Nanobody design against a Mangrovicoccus gene transfer agent family protein

Target sequence: MLGVLLKTLDGAEEYRLRFTTNAMVAFEEETGTTVLSVVKVFDKGNEAEIRFATVRMLAWACLLDGRPGITQVEAGEVIDACGGVARVMPAIGEAIRAAFPEEPGGKTRGNGRRAGKKPASTGAA

Starting nanobody (numbered sequentially along the chain, as is the target): QVQLVESGGGLVQAGGSLRLSCAASRSISSINPMGWYRQAPGKQRELVADILGDSSINYADSVKGRFTIARDNAKNTAYLQMNSLKPEDTAVYYCNAYRRFSTEPALWGQGTQVTVSS

Backbone model:
């Protein structure tokens, strides 16, 4: 899996967001919970339950493959350089979905897309 | 189904201006971000500008001072005013919107071509 590319606002750097097995284990060891459990909390839409520390931890974990040894504080700096938590969250979501492919023959998450509309082909969304 | 409909693209000479519009087919909460990305042939899609729900605005450094993003929440529409256009701005421009602080996929428009001739 190649991961999701996230570019800084100044265009100077590009980060690969990827949830490897080791990234998921690192997240679990640091937080005591799983990536998918956290996703369920975020996607419920109750913003009072969203902790920016958890978002930073997700970013940290998915940066480890491309930047071994990155610290949690440095991951926060990456979030800021890329435009902040709200912008980075969809890219993290894309990286998570890439690590957990759809079931064979199963449904996509949420709504389907009709013929004639195409999402962008590559890059972070 | 919520759809994003883009308009305002086209061909323009360098130094010229264009204004892109992105209208949502249904109400989008004012707290949820709307924004613009672009993709040139053979390149990765990149952020151009967005407005976050807390009124924060981001611009890619390559467009600061030339592009202005605005949002009309009553019309569920985002605008991108593009001034002092350069050939390097040639790309397909995509609008997006998403629920803030969510990992769910963003909604994307179909894209509108902007071509800047020298």
């Amino acid at each position: 899996m190649l991961g999701v590319l996230l570019k800084t606002l100044d265009g100077a750097e590009e980060y690969r967001l990827r949830f490897t097995t080791n990234a998921m284990v690192a997240f679990e060891e640091e937080t005591g919970t799983t990536v998918l459990s956290v996703v369920k909390v975020f996607d419920k839409g109750n913003e009072a339950e969203i902790r920016f520390a958890t978002v930073r931890m997700l970013a940290w974990a998915c940066l480890l493959d491309g930047r071994p040894g990155i610290t949690q504080v440095e991951a926060g700096e990456v979030i800021d350089a890329c435009g902040g938590v709200a912008r980075v969250m969809p890219a993290i979501g894309e990286a998570i979905r890439a690590a957990f492919p759809e079931e064979p023959g199963g449904k996509t998450r949420g709504n389907g897309r009709r013929a004639g509309k195409k999402p962008a082909s590559t890059g972070a969304a | 189904q919520v759809q994003l409909v883009e308009s305002g693209g086209g061909l323009v000479q360098a130094g010229g201006s264009l204004r892109l519009s992105c209208a949502a087919s249904r109400s989008i909460s004012s707290i949820n971000p709307m924004g613009w990305y672009r993709q040139a042939p053979g390149k990765q899609r990149e952020l151009v500008a967005d407005i976050l729900g807390d009124s924060s605005i981001n611009y890619a450094d390559s467009v600061k001072g030339r592009f202005t993003i605005a949002r009309d929440n009553a019309k569920n529409t985002a605008y991108l005013q593009m001034n002092s256009l350069k050939p390097e701005d040639t790309a397909v421009y995509y609008c997006n919107a998403y629920r803030r602080f969510s990992t769910e996929p963003a909604l994307w428009g179909q894209g509108t071509q902007v071509t800047v001739s020298s």

Nothing was measured in a laboratory: every structure and every effect described here was a computed prediction.

1. The first candidate, R99→Q in the binder's CDR3, was predicted to diminish binding greatly. In the starting design, which served as the incumbent, R99 lay against target D43 and formed a hydrogen bond to its backbone. With glutamine, the nanobody could not be placed reliably on the target. Glutamine can donate hydrogen bonds but is uncharged, so the loss of a positive charge beside an aspartate was a plausible cause. The incumbent stayed.

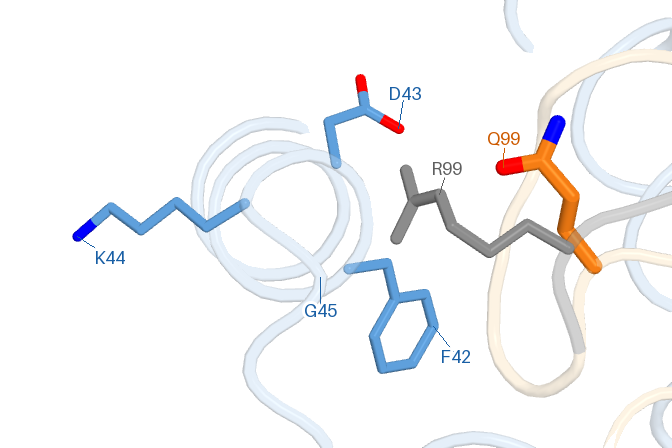
R99→Q beside target F42, D43, K44 and G45, with the old side chain in gray, the new one in orange and target residues in blue. Here and below, any dashes link polar atoms that lie close in one sampled model; the text counts only contacts that most of the models share.

2. With R99→S at the same CDR3 position, predicted affinity fell sharply. Again no trustworthy pose emerged. Serine lacks both the reach and the charge that arginine brought to target D43. Since the longer glutamine had also failed, charge was the more likely common factor, and R99 was retained.

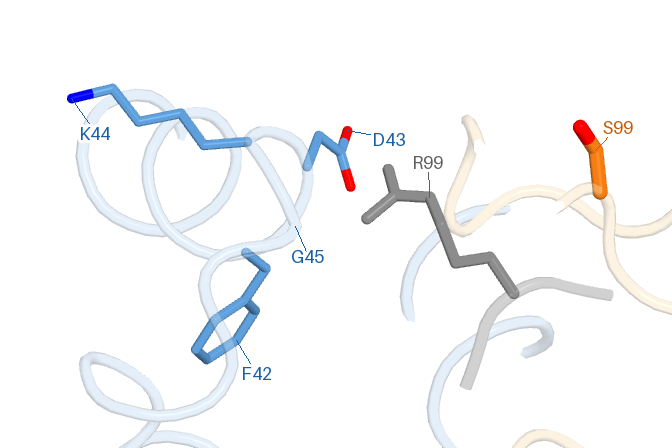
R99→S laid onto the incumbent's pose, with target F42, D43, K44 and G45.

3. The replacement Y98→V, also in CDR3, was predicted to destabilize the complex severely. The binder's tyrosine had rested on target A86 and P90, both in helices, and formed a hydrogen bond to the A86 backbone. The valine candidate had no dependable pose and was dropped. A short, branched side chain probably could not cover the surface that the ring had covered.

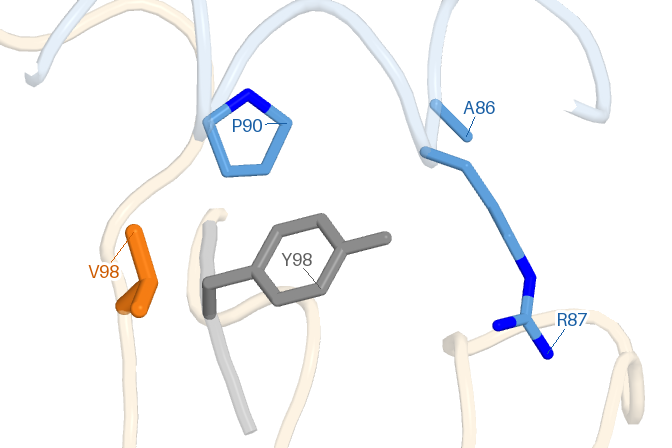
Y98→V with target A86, R87 and P90.

4. S102→L in CDR3 was predicted to be harmless, though no improvement. The serine had formed a hydrogen bond to target D43. Leucine bonded to D43 through its backbone and settled against the target's V39, F42, G93 and I96, a largely nonpolar patch. The pose shifted, and binder S29 and S30 gained hydrogen bonds to target E47. However, binder R100 lost its salt bridge to E47, and binder F101 came away from E47 and I50. Gains and losses apparently cancelled, and the incumbent kept its serine.

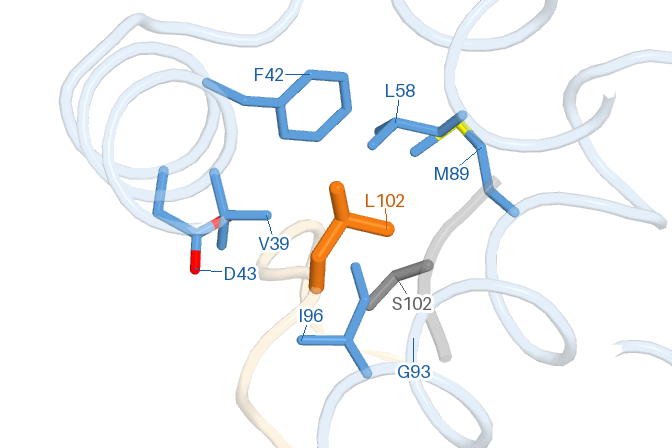
S102→L with the old binder laid onto the new pose, showing target V39, F42, D43, L58, M89, G93 and I96.

5. Y98→R was predicted to be very harmful. No reliable arrangement of the complex was found once the CDR3 ring on target A86 and P90 was gone. Arginine has ample length, so reach alone did not seem to be enough. A flexible, charged side chain may have been a poor match for these nonpolar residues, especially with target R87 nearby. Y98 remained.

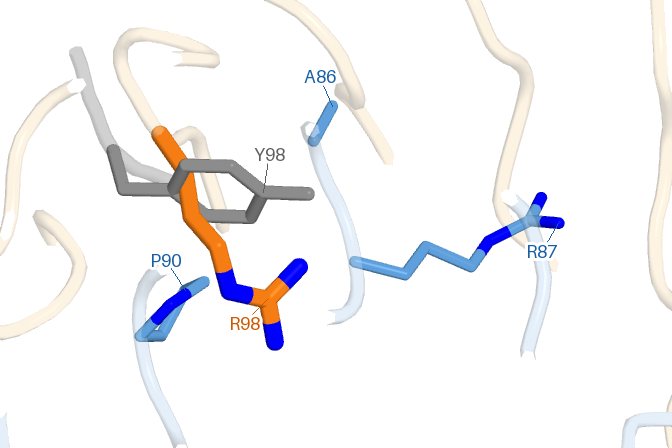
Y98→R with target A86, R87 and P90.

6. The CDR2 replacement D50→Q was predicted to diminish binding by a large margin. Binder D50 had lain against target R87 and formed a salt bridge with it. Glutamine is neutral and longer, and the candidate carrying it could not be positioned with confidence. This suggested that R87 needed an acidic partner, although one replacement could not separate charge from size. The incumbent was unchanged.

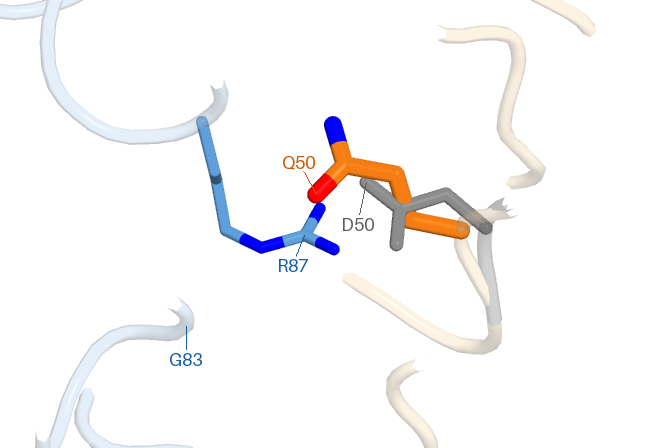
D50→Q laid onto the incumbent's pose, with target G83 and R87.

7. Predicted affinity dropped steeply with Y98→L. Leucine might seem suited to target A86 and P90, being nonpolar and larger than valine, yet it too gave no credible pose. Hydrophobicity alone therefore appeared insufficient at this CDR3 position. All three rejected side chains lacked the aromatic ring of the incumbent's tyrosine.

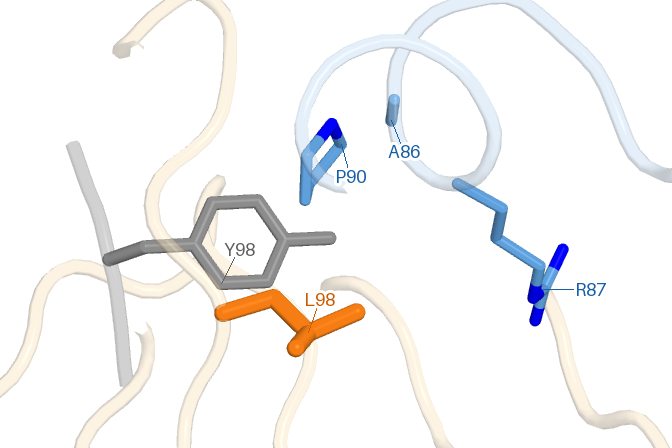
Y98→L with target A86, R87 and P90.

8. R99→K left predicted affinity essentially unchanged. Unlike arginine at target D43, the lysine held no persistent contact with the target, while binder F101 gained a contact with target M89. The arginine's hydrogen bond thus looked dispensable. Because lysine was tolerated where glutamine and serine were not, positive charge probably mattered most, perhaps by offsetting the nearby negative charges of target D43 and binder E104. With no gain, the incumbent kept R99.

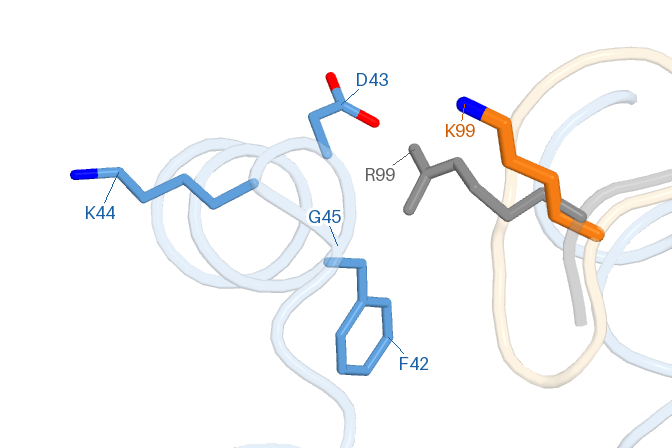
R99→K with target F42, D43, K44 and G45.

9. The candidate with Y98→F was predicted to bind about as well as the incumbent. Phenylalanine stayed on target P90 but lost the tyrosine's contact and hydrogen bond with A86. The pose moved, and binder T103 came to rest against target F42. Removing the hydroxyl cost little overall, which pointed to the ring as the important feature, since flat aromatic faces stack well on proline. The replacement was not adopted.

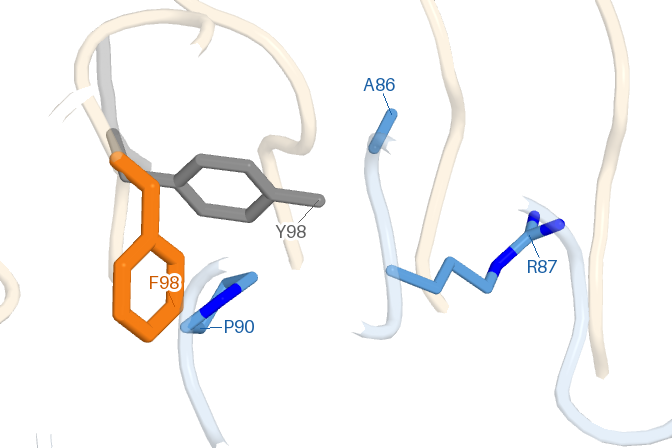
Y98→F with target A86, R87 and P90.

10. L52→I in CDR2 was predicted to destabilize the complex. The leucine had only grazed target G83, A86 and R87, whereas isoleucine pressed against R87 in a shifted pose. New contacts joined binder I31 to target E47, binder R100 to target G45, and binder F101 to target M89. Against that, binder R100 lost its salt bridge to E47, F101 left target F52, and binder S102 lost its hydrogen bond to target D43. Branching closer to the backbone may have displaced the binder enough to disturb CDR3. L52 was kept.

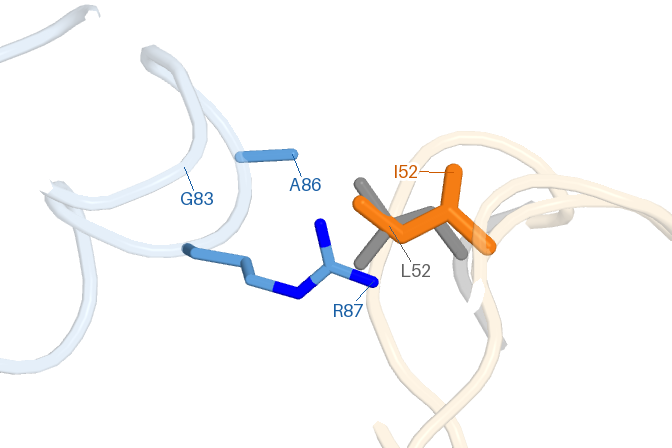
L52→I with target G83, A86 and R87.

11. A106→K, near the end of CDR3, was predicted to be strongly harmful. The alanine had made no lasting contact with the target, yet the lysine candidate had no reliable pose. Lost contacts could not explain this. A long, charged side chain may have crowded the interface or altered the loop, and the incumbent stood.

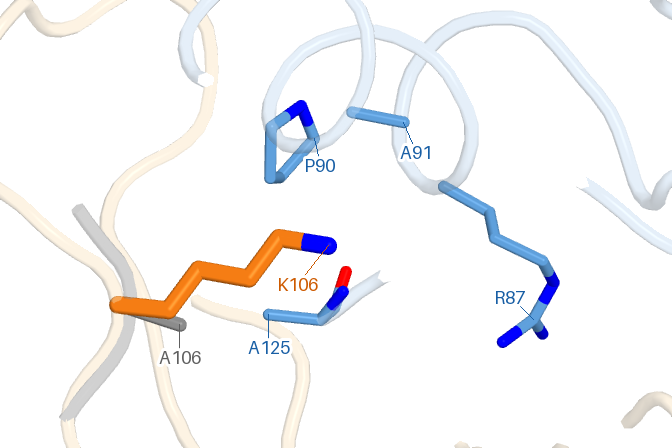
A106→K laid onto the incumbent's pose, with target R87, P90, A91 and A125.

12. For S102→P, predicted affinity fell drastically. The serine's hydrogen bond to target D43 gave way to an uncertain placement of the whole nanobody. Leucine had been tolerated here, so loss of the hydroxyl was unlikely to be the whole cause. Proline also lacks a backbone NH and restricts the chain, either of which could have spoiled the fit of CDR3 against D43. The candidate was discarded.

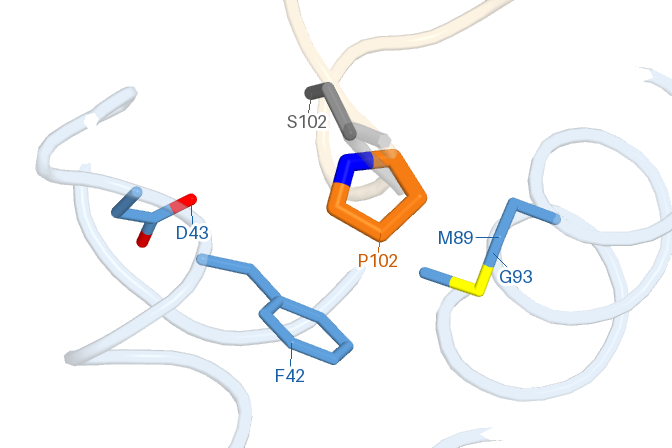
S102→P with target F42, D43, M89 and G93.

13. Y98→H was predicted to boost binding. Histidine gave up the tyrosine's contact and hydrogen bond with target A86, remained on P90 and also reached M89. As the pose adjusted, binder T103 exchanged target G93 for F42. The result fitted the preference for an aromatic ring at position 98. The smaller, more polar ring may have sat more comfortably there, though the contacts did not establish why it surpassed phenylalanine. This candidate became the incumbent.

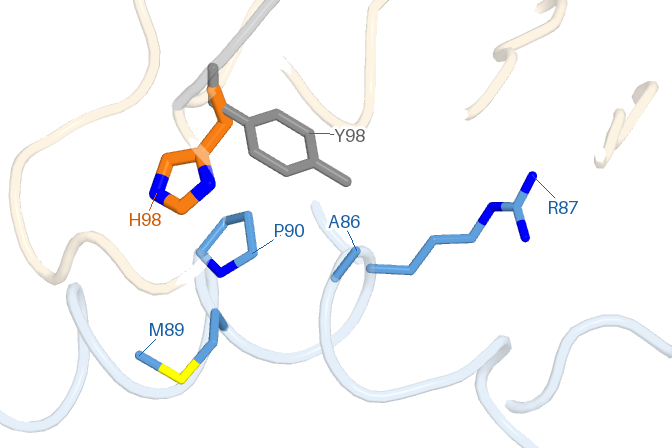
Y98→H with target A86, R87, M89 and P90.

14. A106→S, made on the H98 incumbent, was predicted to stabilize the complex. Where alanine had no steady partner, serine just brushed target P90. Binder E104 gained a backbone hydrogen bond to target R97, while H98 lost its contact with M89. Given the lysine result, position 106 seemed to suit a small side chain, and serine may have helped indirectly by adjusting the loop. S106 was carried forward with H98.

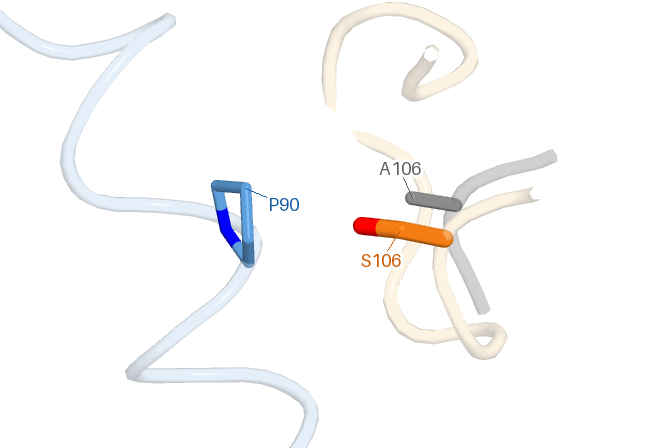
A106→S with target P90.

15. The CDR1 replacement N32→S was predicted to be helpful. Both asparagine and serine made only marginal contact with target A86. The differences lay in CDR3, where, relative to the incumbent, binder R100 gained packing against target E47 and binder F101 against A86. The smaller side chain may have left that loop more room to settle. The new incumbent carried S32, H98 and S106.

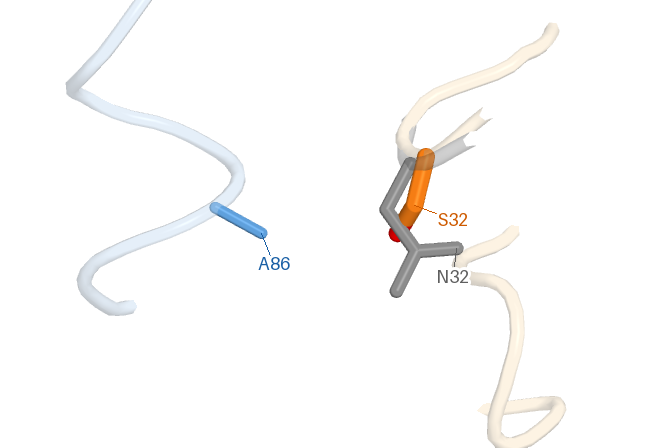
N32→S with target A86.

16. P105→F in CDR3 was predicted to destabilize the complex greatly. The proline had lain against target R97, while its binder neighbours T103 and E104 formed backbone hydrogen bonds to the same residue. With phenylalanine, no convincing pose remained. Proline's rigidity may have held this stretch in shape, or the larger ring may simply not have fitted. The incumbent retained P105.

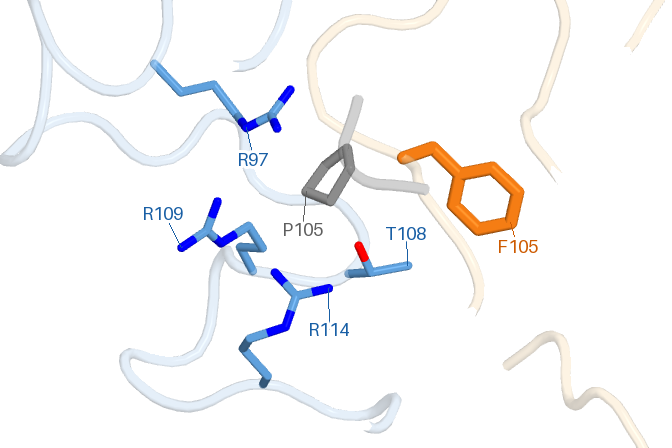
P105→F laid onto the incumbent's pose, with target R97, T108, R109 and R114.

17. With S56→V in CDR2, predicted affinity fell a long way. The serine had formed a hydrogen bond to target R87 through its backbone, whereas valine kept no stable contact. The pose shifted, separating binder L52 from target R87, binder F101 from target A86, and binder E104 from target D43. Since the lost bond came from the backbone, the branched valine probably acted by changing the shape or position of the loop. It was rejected.

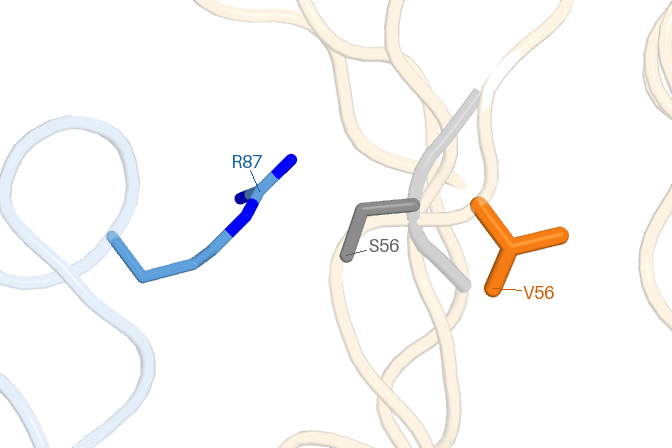
S56→V with target R87.

The best design overall combined N32→S, Y98→H and A106→S. It was predicted to bind far better than the starting nanobody, with a confidently modelled interface.

Final sequence: QVQLVESGGGLVQAGGSLRLSCAASRSISSISPMGWYRQAPGKQRELVADILGDSSINYADSVKGRFTIARDNAKNTAYLQMNSLKPEDTAVYYCNAHRRFSTEPSLWGQGTQVTVSS

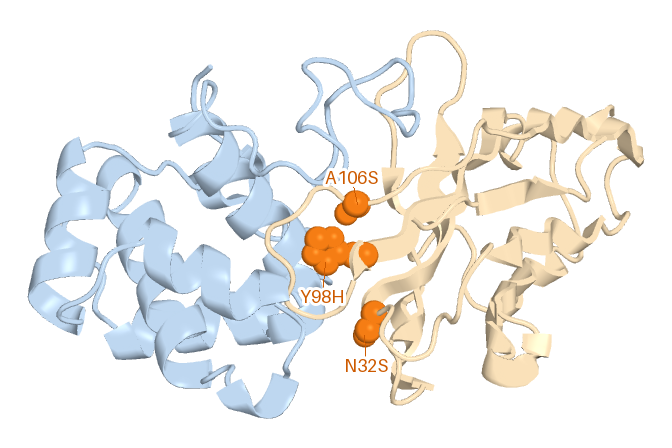
The whole final complex, with the target in pale blue, the binder in pale orange and the side chains that differ from the start as orange spheres.

For this target, the predictions favored an interface carried mainly by CDR3. They called for an aromatic ring at binder position 98 against target P90, with histidine the best of those tried, and a positive charge at 99 near target D43. In the final model, binder R100 formed a salt bridge with target E47, and binder F101 lay against target E47, I50, F52, V85 and A86. Binder S102 and T103 formed hydrogen bonds to target D43, and the stretch from T103 to P105 engaged target R97. Positions 100, 101, 103 and 104 were never replaced, so their importance rested on modelled contacts alone.

A second anchor was target R87, where the predictions favored the binder's CDR2 as it began: acidic D50 for the salt bridge, L52 for packing and S56 for a backbone hydrogen bond. At the margins, they favored a small serine at binder positions 32 and 106. They argued against nonaromatic residues at 98, neutral residues at 50 or 99, side chains branched near the backbone at 52 or 56, proline at 102, phenylalanine in place of P105, and lysine at 106.